Engineer: The surface this antibody Fv covers is a patchwork of helices, short strands and loops on a YlxR domain-containing protein from Campylobacterota.

The target sequence is: MAKIINKPTRMCVVCRERSNQLSLLRLQCREGVLESHCGVGRSFYLCFNCIEHKKTPGLLARQCKSNALEMLKNRLKEIVVNDG

The starting design is: VH: QVQLVQSGAEVKKPGASVKVSCKASGYTSDSYAISWVRQAPGQGIEWMGWIIPKFRMINYAQKVQGRVTMTTDRSTSTAYMDLRSLRSDDTAVYYCARRNLLSSSSSGGDKNKIVWGQGTTVTVSS VL: DVVMTQSPLSLPVTLGQPASISCRSSQSLLLLEDDTYLNWFQQRPGQSPRRLIYKGSNRSSGVPDRFSGSGSGTDFTLKISRVEAEDVGFYYCMQDLKVEYTFGGGTKVEIK

In silico complex, binder last:
């Protein structure tokens, strides 16, 4: 029997809107590099709308302590499109 | 070039469940969102939820929260919407819709294109 | 929930003439003071919905340029510069900014 798993409410790091954790993309930064969360370390969340928003790379730069905006944009795209 | 084919019409009694299928053909990416909407006779469109299977991301409309489960079967490229404890006001045409996430393929060409199923009529009558 | 209010509910039009449909949201649809999360859908008689406009003013692939979206904040307009017979049907605005997506009540476009 599959139980409905209630996840806590989390905030999108970009737009600061709150929603159920299941509706958010869970990410991390490791040494300035954006990654999917691997279960260890501090995570942050990104809502579906902010994934493609043009201001998102700049806001992620703060989160990842990185100035490489084009790299962060490309890494996010890879995580969403190609991460497997 | 992606096509969505939904299961056939259903007639149900109040209290029953219905499971509508939505099969995709002509597709190669697993980075997509499936949305479900419904349209009661003579009424507008009501959003029911979306699912992003690759990341196990789910968002259900509050009106149907607790009664709906949206799933996928990757091996058959089929999405499902299971609605339980049916009431007469669940009578509607149910549509699935599919959209690629962050399209990078220019051959897909349709970065924000939504592909729709043909609809499934569900009638709930006592 | 964000309430989406369309007007008119019924819009009789003359072939070759312009048509205009209004949509108002109960909250601003701006994200980060930039993108507007307002969509326009068309539903021809007996067919599934089709997205015409996304993010306020962007035409979806394959949508004729006689369709245009405009507006700001909470007030939005879909325009058809020259109505064709194939444009008959229902038109819906929809917001996808908030967690709970909501549609307008619809506008029926029909030829006089």
């Amino acid at each position: 029997m599959a139980k409905i798993i209630n996840k806590p409410t989390r905030m999108c790091v970009v737009c600061r809107e709150r929603s159920n954790q299941l509706s958010l993309l869970r990410l991390q930064c490791r040494e300035g590099v954006l990654e999917s969360h691997c279960g260890v370390g501090r995570s942050f969340y990104l809502c579906f709308n902010c994934i493609e928003h043009k201001k998102t790379p700049g806001l992620l730069a703060r989160q990842c302590k990185s100035n490489a905006l084009e790299m962060l944009k490309n890494r996010l795209k890879e995580i969403v499109v190609n991460d497997g | 070039q992606v096509q969505l084919v939904q299961s056939g019409a259903e007639v149900k009694k109040p209290g029953a469940s219905v499971k509508v299928s939505c099969k995709a053909s002509g597709y190669t990416s697993d980075s997509y969102a499936i949305s479900w909407v419904r349209q009661a006779p003579g009424q507008g469109i009501e959003w029911m939820g979306w699912i992003i299977p690759k990341f196990r991301m789910i968002n259900y409309a509050q009106k149907v929260q607790g009664r709906v489960t949206m799933t996928t079967d990757r091996s058959t490229s089929t999405a499902y919407m299971d609605l339980r404890s049916l009431r007469s006001d669940d009578t509607a045409v149910y549509y699935c819709a599919r959209r690629n996430l962050l399209s990078s393929s220019s051959s897909g060409g349709d970065k924000n294109k939504i592909v729709w199923g043909q609809g499934t009529t569900v009638t709930v009558s006592s | 929930d964000v309430v989406m209010t369309q007007s008119p509910l019924s819009l009789p039009v003359t072939l070759g003439q312009p048509a205009s449909i209004s949509c108002r949201s109960s909250q601003s649809l701006l994200l980060l003071e930039d993108d507007t999360y307002l969509n326009w859908f068309q539903q021809r008689p007996g067919q599934s919905p089709r997205r015409l406009i996304y993010k306020g003013s962007n035409r979806s692939s394959g949508v004729p340029d006689r369709f245009s979206g405009s507006g700001s904040g909470t007030d939005f307009t879909l325009k058809i510069s020259r109505v064709e017979a194939e444009d008959v049907g229902f038109y819906y605005c929809m917001q996808d900014l908030k967690v709970e997506y909501t549609f307008g009540g619809g506008t029926k476009v029909e030829i006089k």

Numbering runs sequentially along each chain. How does the binder sit?

Analyst: The heavy chain covers a hydrophobic patch formed by target L25, F48, I51 and V80, while the light chain meets target C15, N49 and H53. Every structure and binding effect here is computed, not measured. Each step is compared with the baseline, the best design so far.

Engineer: What happens with heavy-chain W50N and light-chain Y37T?

Analyst: The pair is predicted to be very harmful, so the baseline stays. The tryptophan rests against target S23, and the tyrosine lies against target N49 and hydrogen-bonds to its backbone. Neither small replacement keeps a lasting contact. Losing the rings probably leaves gaps, though their separate costs are unknown.

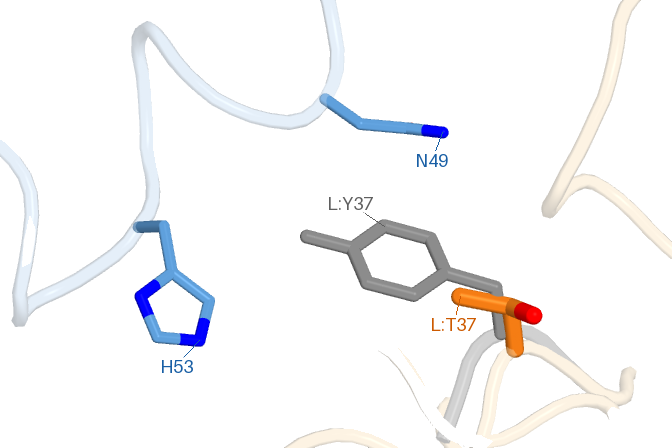
Light-chain Y37T beside target N49 and H53, with the old side chain gray, the new one orange and target residues blue. Only one of the repeated predictions is pictured each time, with dashes for its possible hydrogen bonds; the text counts only contacts that most of the models share.

Engineer: And heavy-chain R99V with light-chain D96Y?

Analyst: This step is predicted to be harmful and is dropped. In CDR-H3, arginine reaches target F48 and the shorter valine does not, although heavy-chain A33 picks up that ring. The CDR-L3 tyrosine keeps the aspartate's backbone hydrogen bond to target N49. Lost reach or added bulk could be responsible.

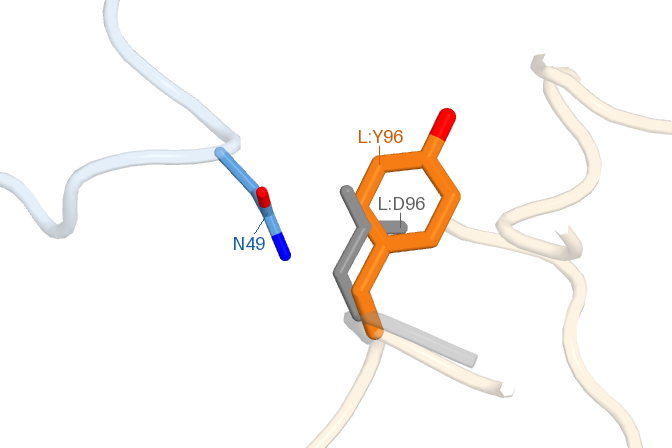
Light-chain D96Y with target N49.

Engineer: What about heavy-chain I52V and light-chain V99G?

Analyst: Together they are predicted to be helpful, and both enter the baseline. Yet trimming the CDR-H2 isoleucine gives up its contact with target F48, and the CDR-L3 glycine loses the valine's contact with target S19. The contacts do not explain the gain.

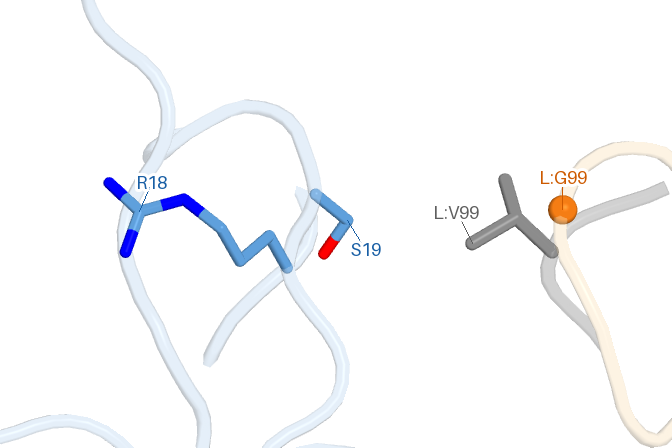
Light-chain V99G near target R18 and S19.

Engineer: How do heavy-chain W50Y/L101K fare?

Analyst: They are predicted to be harmful, and neither is kept. The tyrosine meets target F48, whereas the tryptophan meets target S23. In CDR-H3, lysine trades leucine's packing against target F48 and V80 for a salt bridge to target E52. That bridge may be poor compensation for putting a charge beside a hydrophobic patch.

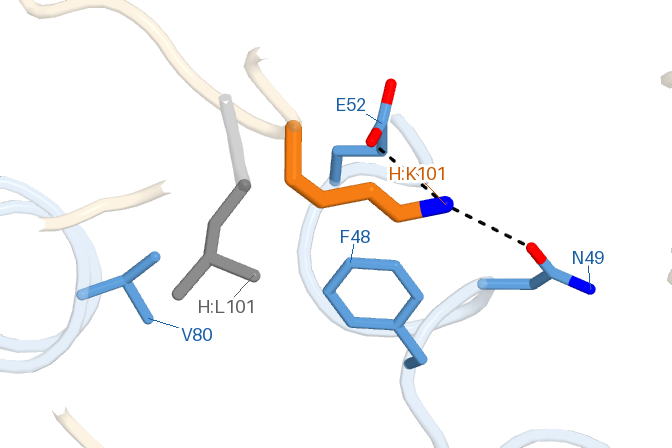
Heavy-chain L101K among target F48, N49, E52 and V80.

Engineer: What do light-chain L97T/Y101I do?

Analyst: The prediction is harmless but no better, leaving the baseline unchanged. The original CDR-L3 residues only graze target N49 and F48, respectively. Threonine makes a backbone hydrogen bond to target N49, while isoleucine falls out of contact. Such marginal side chains probably have little to lose.

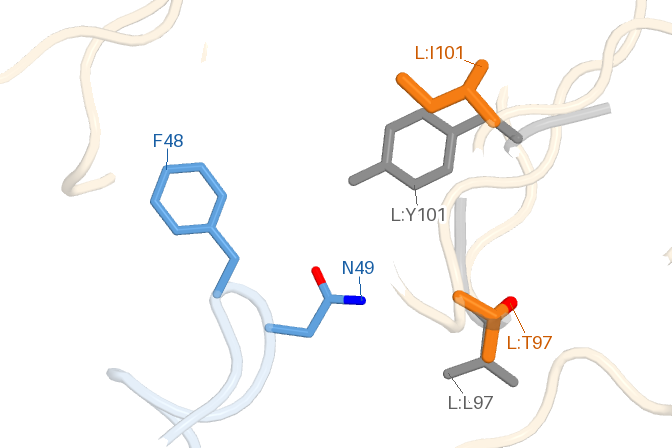
Light-chain L97T/Y101I with target F48 and N49.

Engineer: And heavy-chain I58E with light-chain L31I?

Analyst: These are predicted to be neutral and are not carried forward. The glutamate keeps the main-chain hydrogen bond to target L22, which needs no particular side chain, though the one to target S23 goes. In CDR-L1, isoleucine touches target C15 and E17 in place of N49 and H53, apparently an even exchange overall.

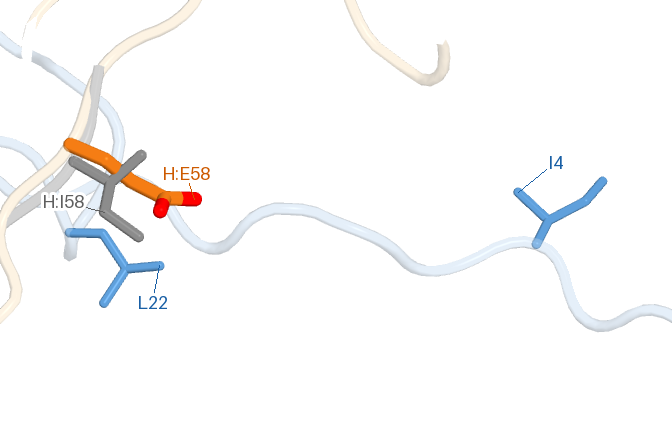
Heavy-chain I58E near target I4 and L22.

Engineer: What comes of heavy-chain F55Y/L102T?

Analyst: This combination is predicted to be harmful, so the baseline holds. The CDR-H2 tyrosine gains hydrogen bonds to the backbone of target I79, V80 and V81 but leaves target L25. In CDR-H3, threonine retains target V81 while losing the leucine's contacts with target E52, K77 and V80. The new bonds seem not to repay the lost packing.

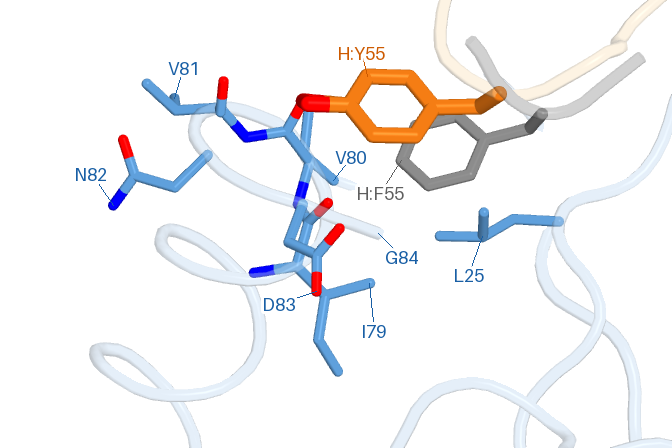
Heavy-chain F55Y with target L25 and I79 through G84.

Engineer: What about heavy-chain K54N and light-chain D34W?

Analyst: They are predicted to be severely harmful and are discarded. In the baseline, the heavy-chain lysine hydrogen-bonds to the backbone of target V80, V81 and N82, and the light-chain aspartate forms a salt bridge with target K54. The mutant cannot be placed reliably, so its contacts are unknown. Either charged residue may be an anchor.

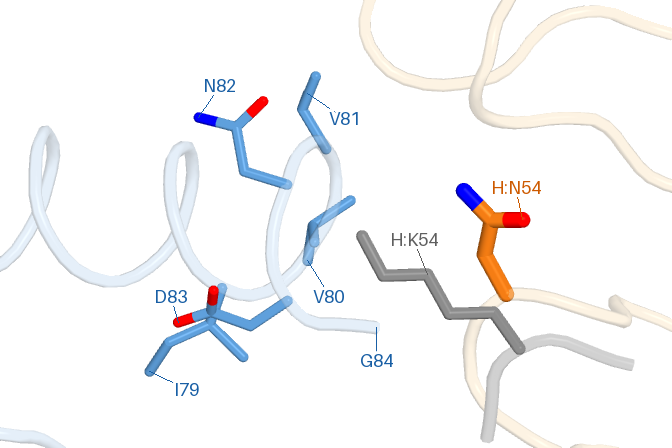
The site of heavy-chain K54N, with target I79 through G84.

Engineer: How about heavy-chain S103R with light-chain L32V?

Analyst: A strongly harmful effect is predicted, and the baseline stands. Arginine keeps the backbone bond to target E52 but loses serine's side-chain hydrogen bond, with no salt bridge in return. Valine holds target C15 and H53 while exchanging target V14 for K55. These modest shifts do not account for so large a drop.

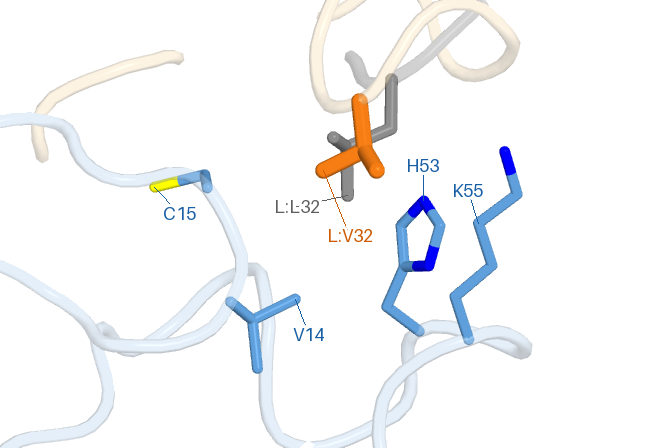
Light-chain L32V with target V14, C15, H53 and K55.

Engineer: And heavy-chain A33S alone?

Analyst: It is predicted to be harmless, without a gain worth keeping. The CDR-H1 alanine touches target F48 and serine does not; heavy-chain R99 also slips off that ring. These contacts appear dispensable.

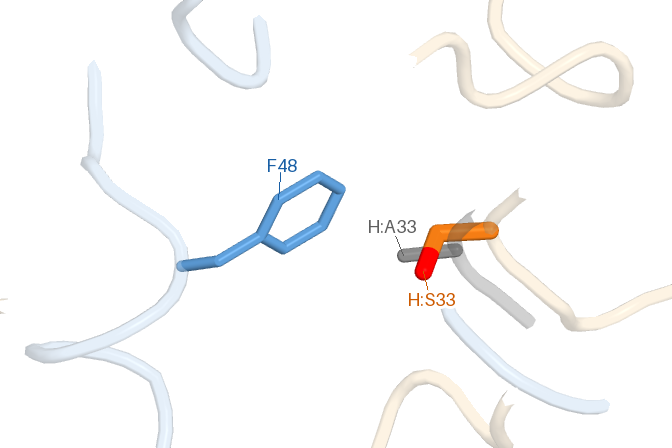
Heavy-chain A33S beside target F48.

Engineer: What do heavy-chain R56K and light-chain L97M change?

Analyst: The predicted effect is neutral, and the baseline remains. Arginine and lysine both merely brush target L22. Methionine makes the same backbone bond to target N49 as threonine does, suggesting that the side chain at light-chain 97 matters little.

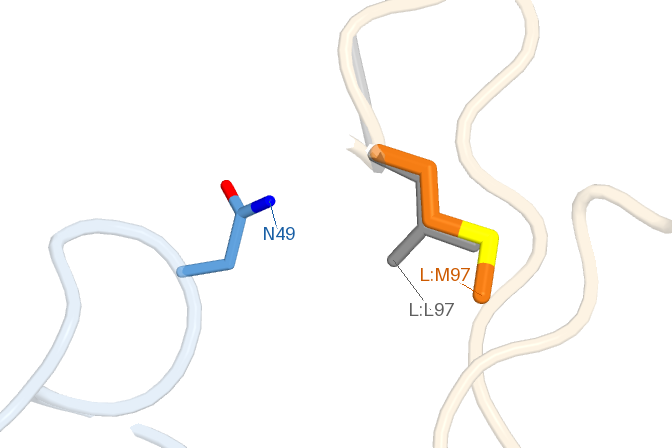
Light-chain L97M with target N49.

Engineer: What happens with heavy-chain F55L?

Analyst: Leucine is predicted to be helpful and joins the baseline. It keeps the phenylalanine's contacts with target L25 and V80 but releases target I79. Heavy-chain W50 and V52 now meet target F48, although some hydrogen bonds to the backbone of target V80 and V81 go. A smaller hydrophobic side chain may let CDR-H2 settle more snugly.

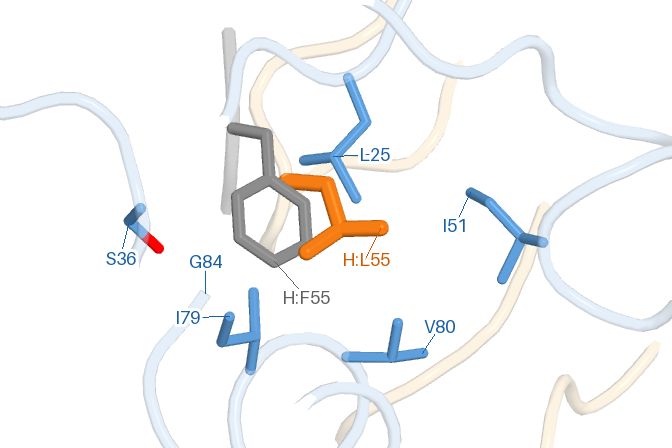
Heavy-chain F55L among target L25, S36, I51, I79, V80 and G84.

Engineer: And heavy-chain L101M/S105Y?

Analyst: This pair is predicted to be helpful, and both are carried forward. Flexible, nonpolar methionine keeps target F48 and V80 and also reaches I51. Where serine has no lasting contact, tyrosine lies against target E52 and K77 and hydrogen-bonds to the E52 backbone. Heavy-chain S104 also gains a bond to that glutamate. Broader CDR-H3 coverage is a plausible cause, but neither mutation can be credited alone.

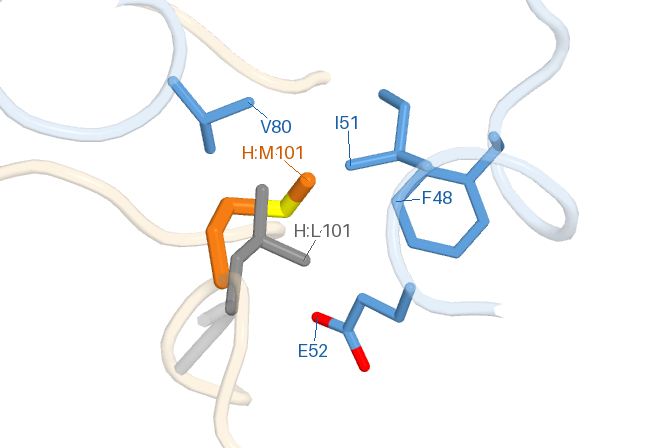
Heavy-chain L101M with target F48, I51, E52 and V80.

Engineer: How does light-chain D35Y fare?

Analyst: It is predicted to be harmful and is left out. The CDR-L1 tyrosine adds target K54 to the aspartate's contact with target H53, but heavy-chain Y105 loses target E52 and light-chain L32 loses target L59. The bulky ring may unsettle its neighbors, and it removes a negative charge near target lysines.

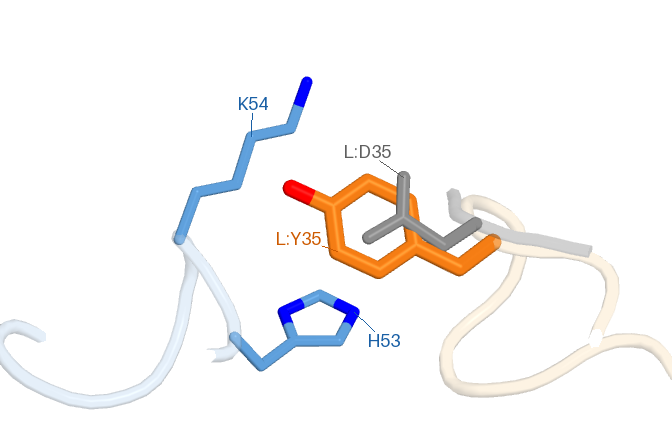
Light-chain D35Y beside target H53 and K54.

Engineer: What about light-chain L32D?

Analyst: That mutation is predicted to be harmful, so leucine stays. Aspartate retains target K55, including the backbone hydrogen bond, but abandons target V14, C15, H53 and L59. Light-chain D34 also loses target H53. A carboxylate probably suits this largely nonpolar pocket poorly.

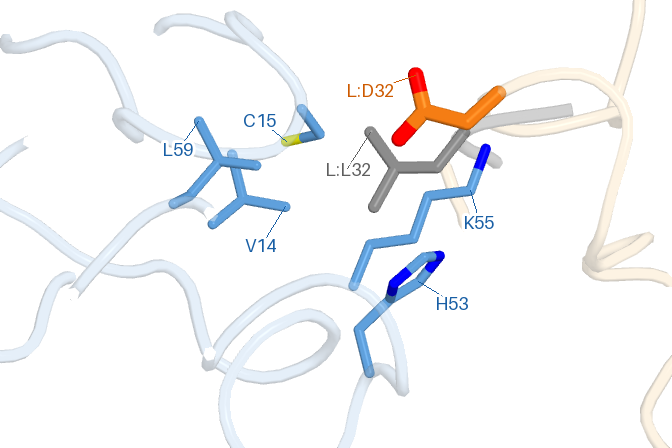
Light-chain L32D with target V14, C15, H53, K55 and L59.

Engineer: And heavy-chain I58P?

Analyst: Proline is predicted to be very harmful and is rejected. The isoleucine pairs its main chain with target L22 and S23, while the mutant yields no trustworthy binding arrangement. Proline lacks an amide hydrogen and restricts the backbone, so it probably disrupts a pairing that glutamate partly preserves.

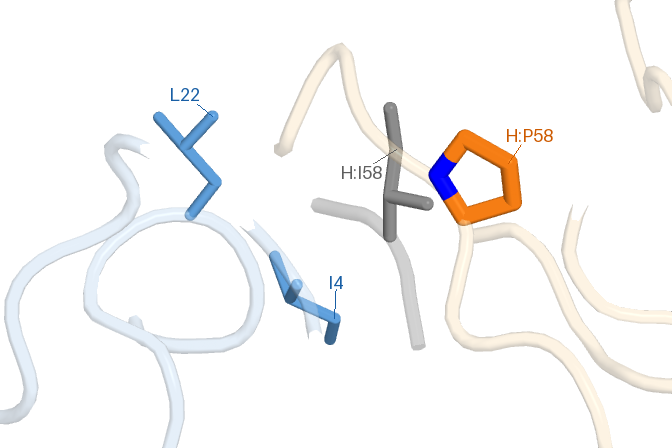
The site of heavy-chain I58P, with target I4 and L22.

Engineer: Which design is best overall?

Analyst: The one carrying heavy-chain I52V/F55L/L101M/S105Y and light-chain V99G. It is predicted to be far better than the start, with a confidently modelled interface.

Its sequence is: VH: QVQLVQSGAEVKKPGASVKVSCKASGYTSDSYAISWVRQAPGQGIEWMGWIVPKLRMINYAQKVQGRVTMTTDRSTSTAYMDLRSLRSDDTAVYYCARRNMLSSYSSGGDKNKIVWGQGTTVTVSS VL: DVVMTQSPLSLPVTLGQPASISCRSSQSLLLLEDDTYLNWFQQRPGQSPRRLIYKGSNRSSGVPDRFSGSGSGTDFTLKISRVEAEDVGFYYCMQDLKGEYTFGGGTKVEIK

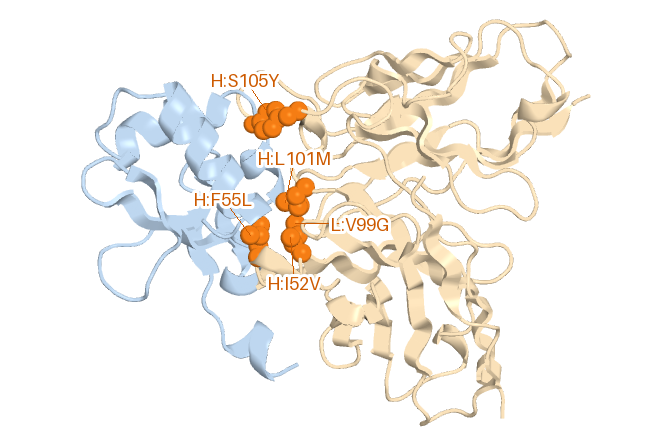
The whole final complex, with the target pale blue, the binder pale orange and side chains that differ from the start as orange spheres.

Engineer: So what does this target want from a binder?

Analyst: The predictions favor well-fitted nonpolar side chains over target L25, F48, I51 and V80, with leucine at heavy-chain 55 and methionine at 101. They also favor leucine at light-chain 32 for the pocket around target V14 and C15, and a main chain at heavy-chain 58 free to hydrogen-bond with target L22.

Evidence from paired mutations is less certain. It supports keeping the rings of heavy-chain W50 and light-chain Y37, heavy-chain K54 against the target's C-terminal backbone, and light-chain D34 opposite target K54. Around target E52, it supports heavy-chain R99, L102, S103 and Y105. Heavy-chain 33 and light-chain 97 appear tolerant.

The predictions argue against charges in the hydrophobic sites, tyrosine at light-chain 35, proline at heavy-chain 58, and giving up packing for extra polar bonds.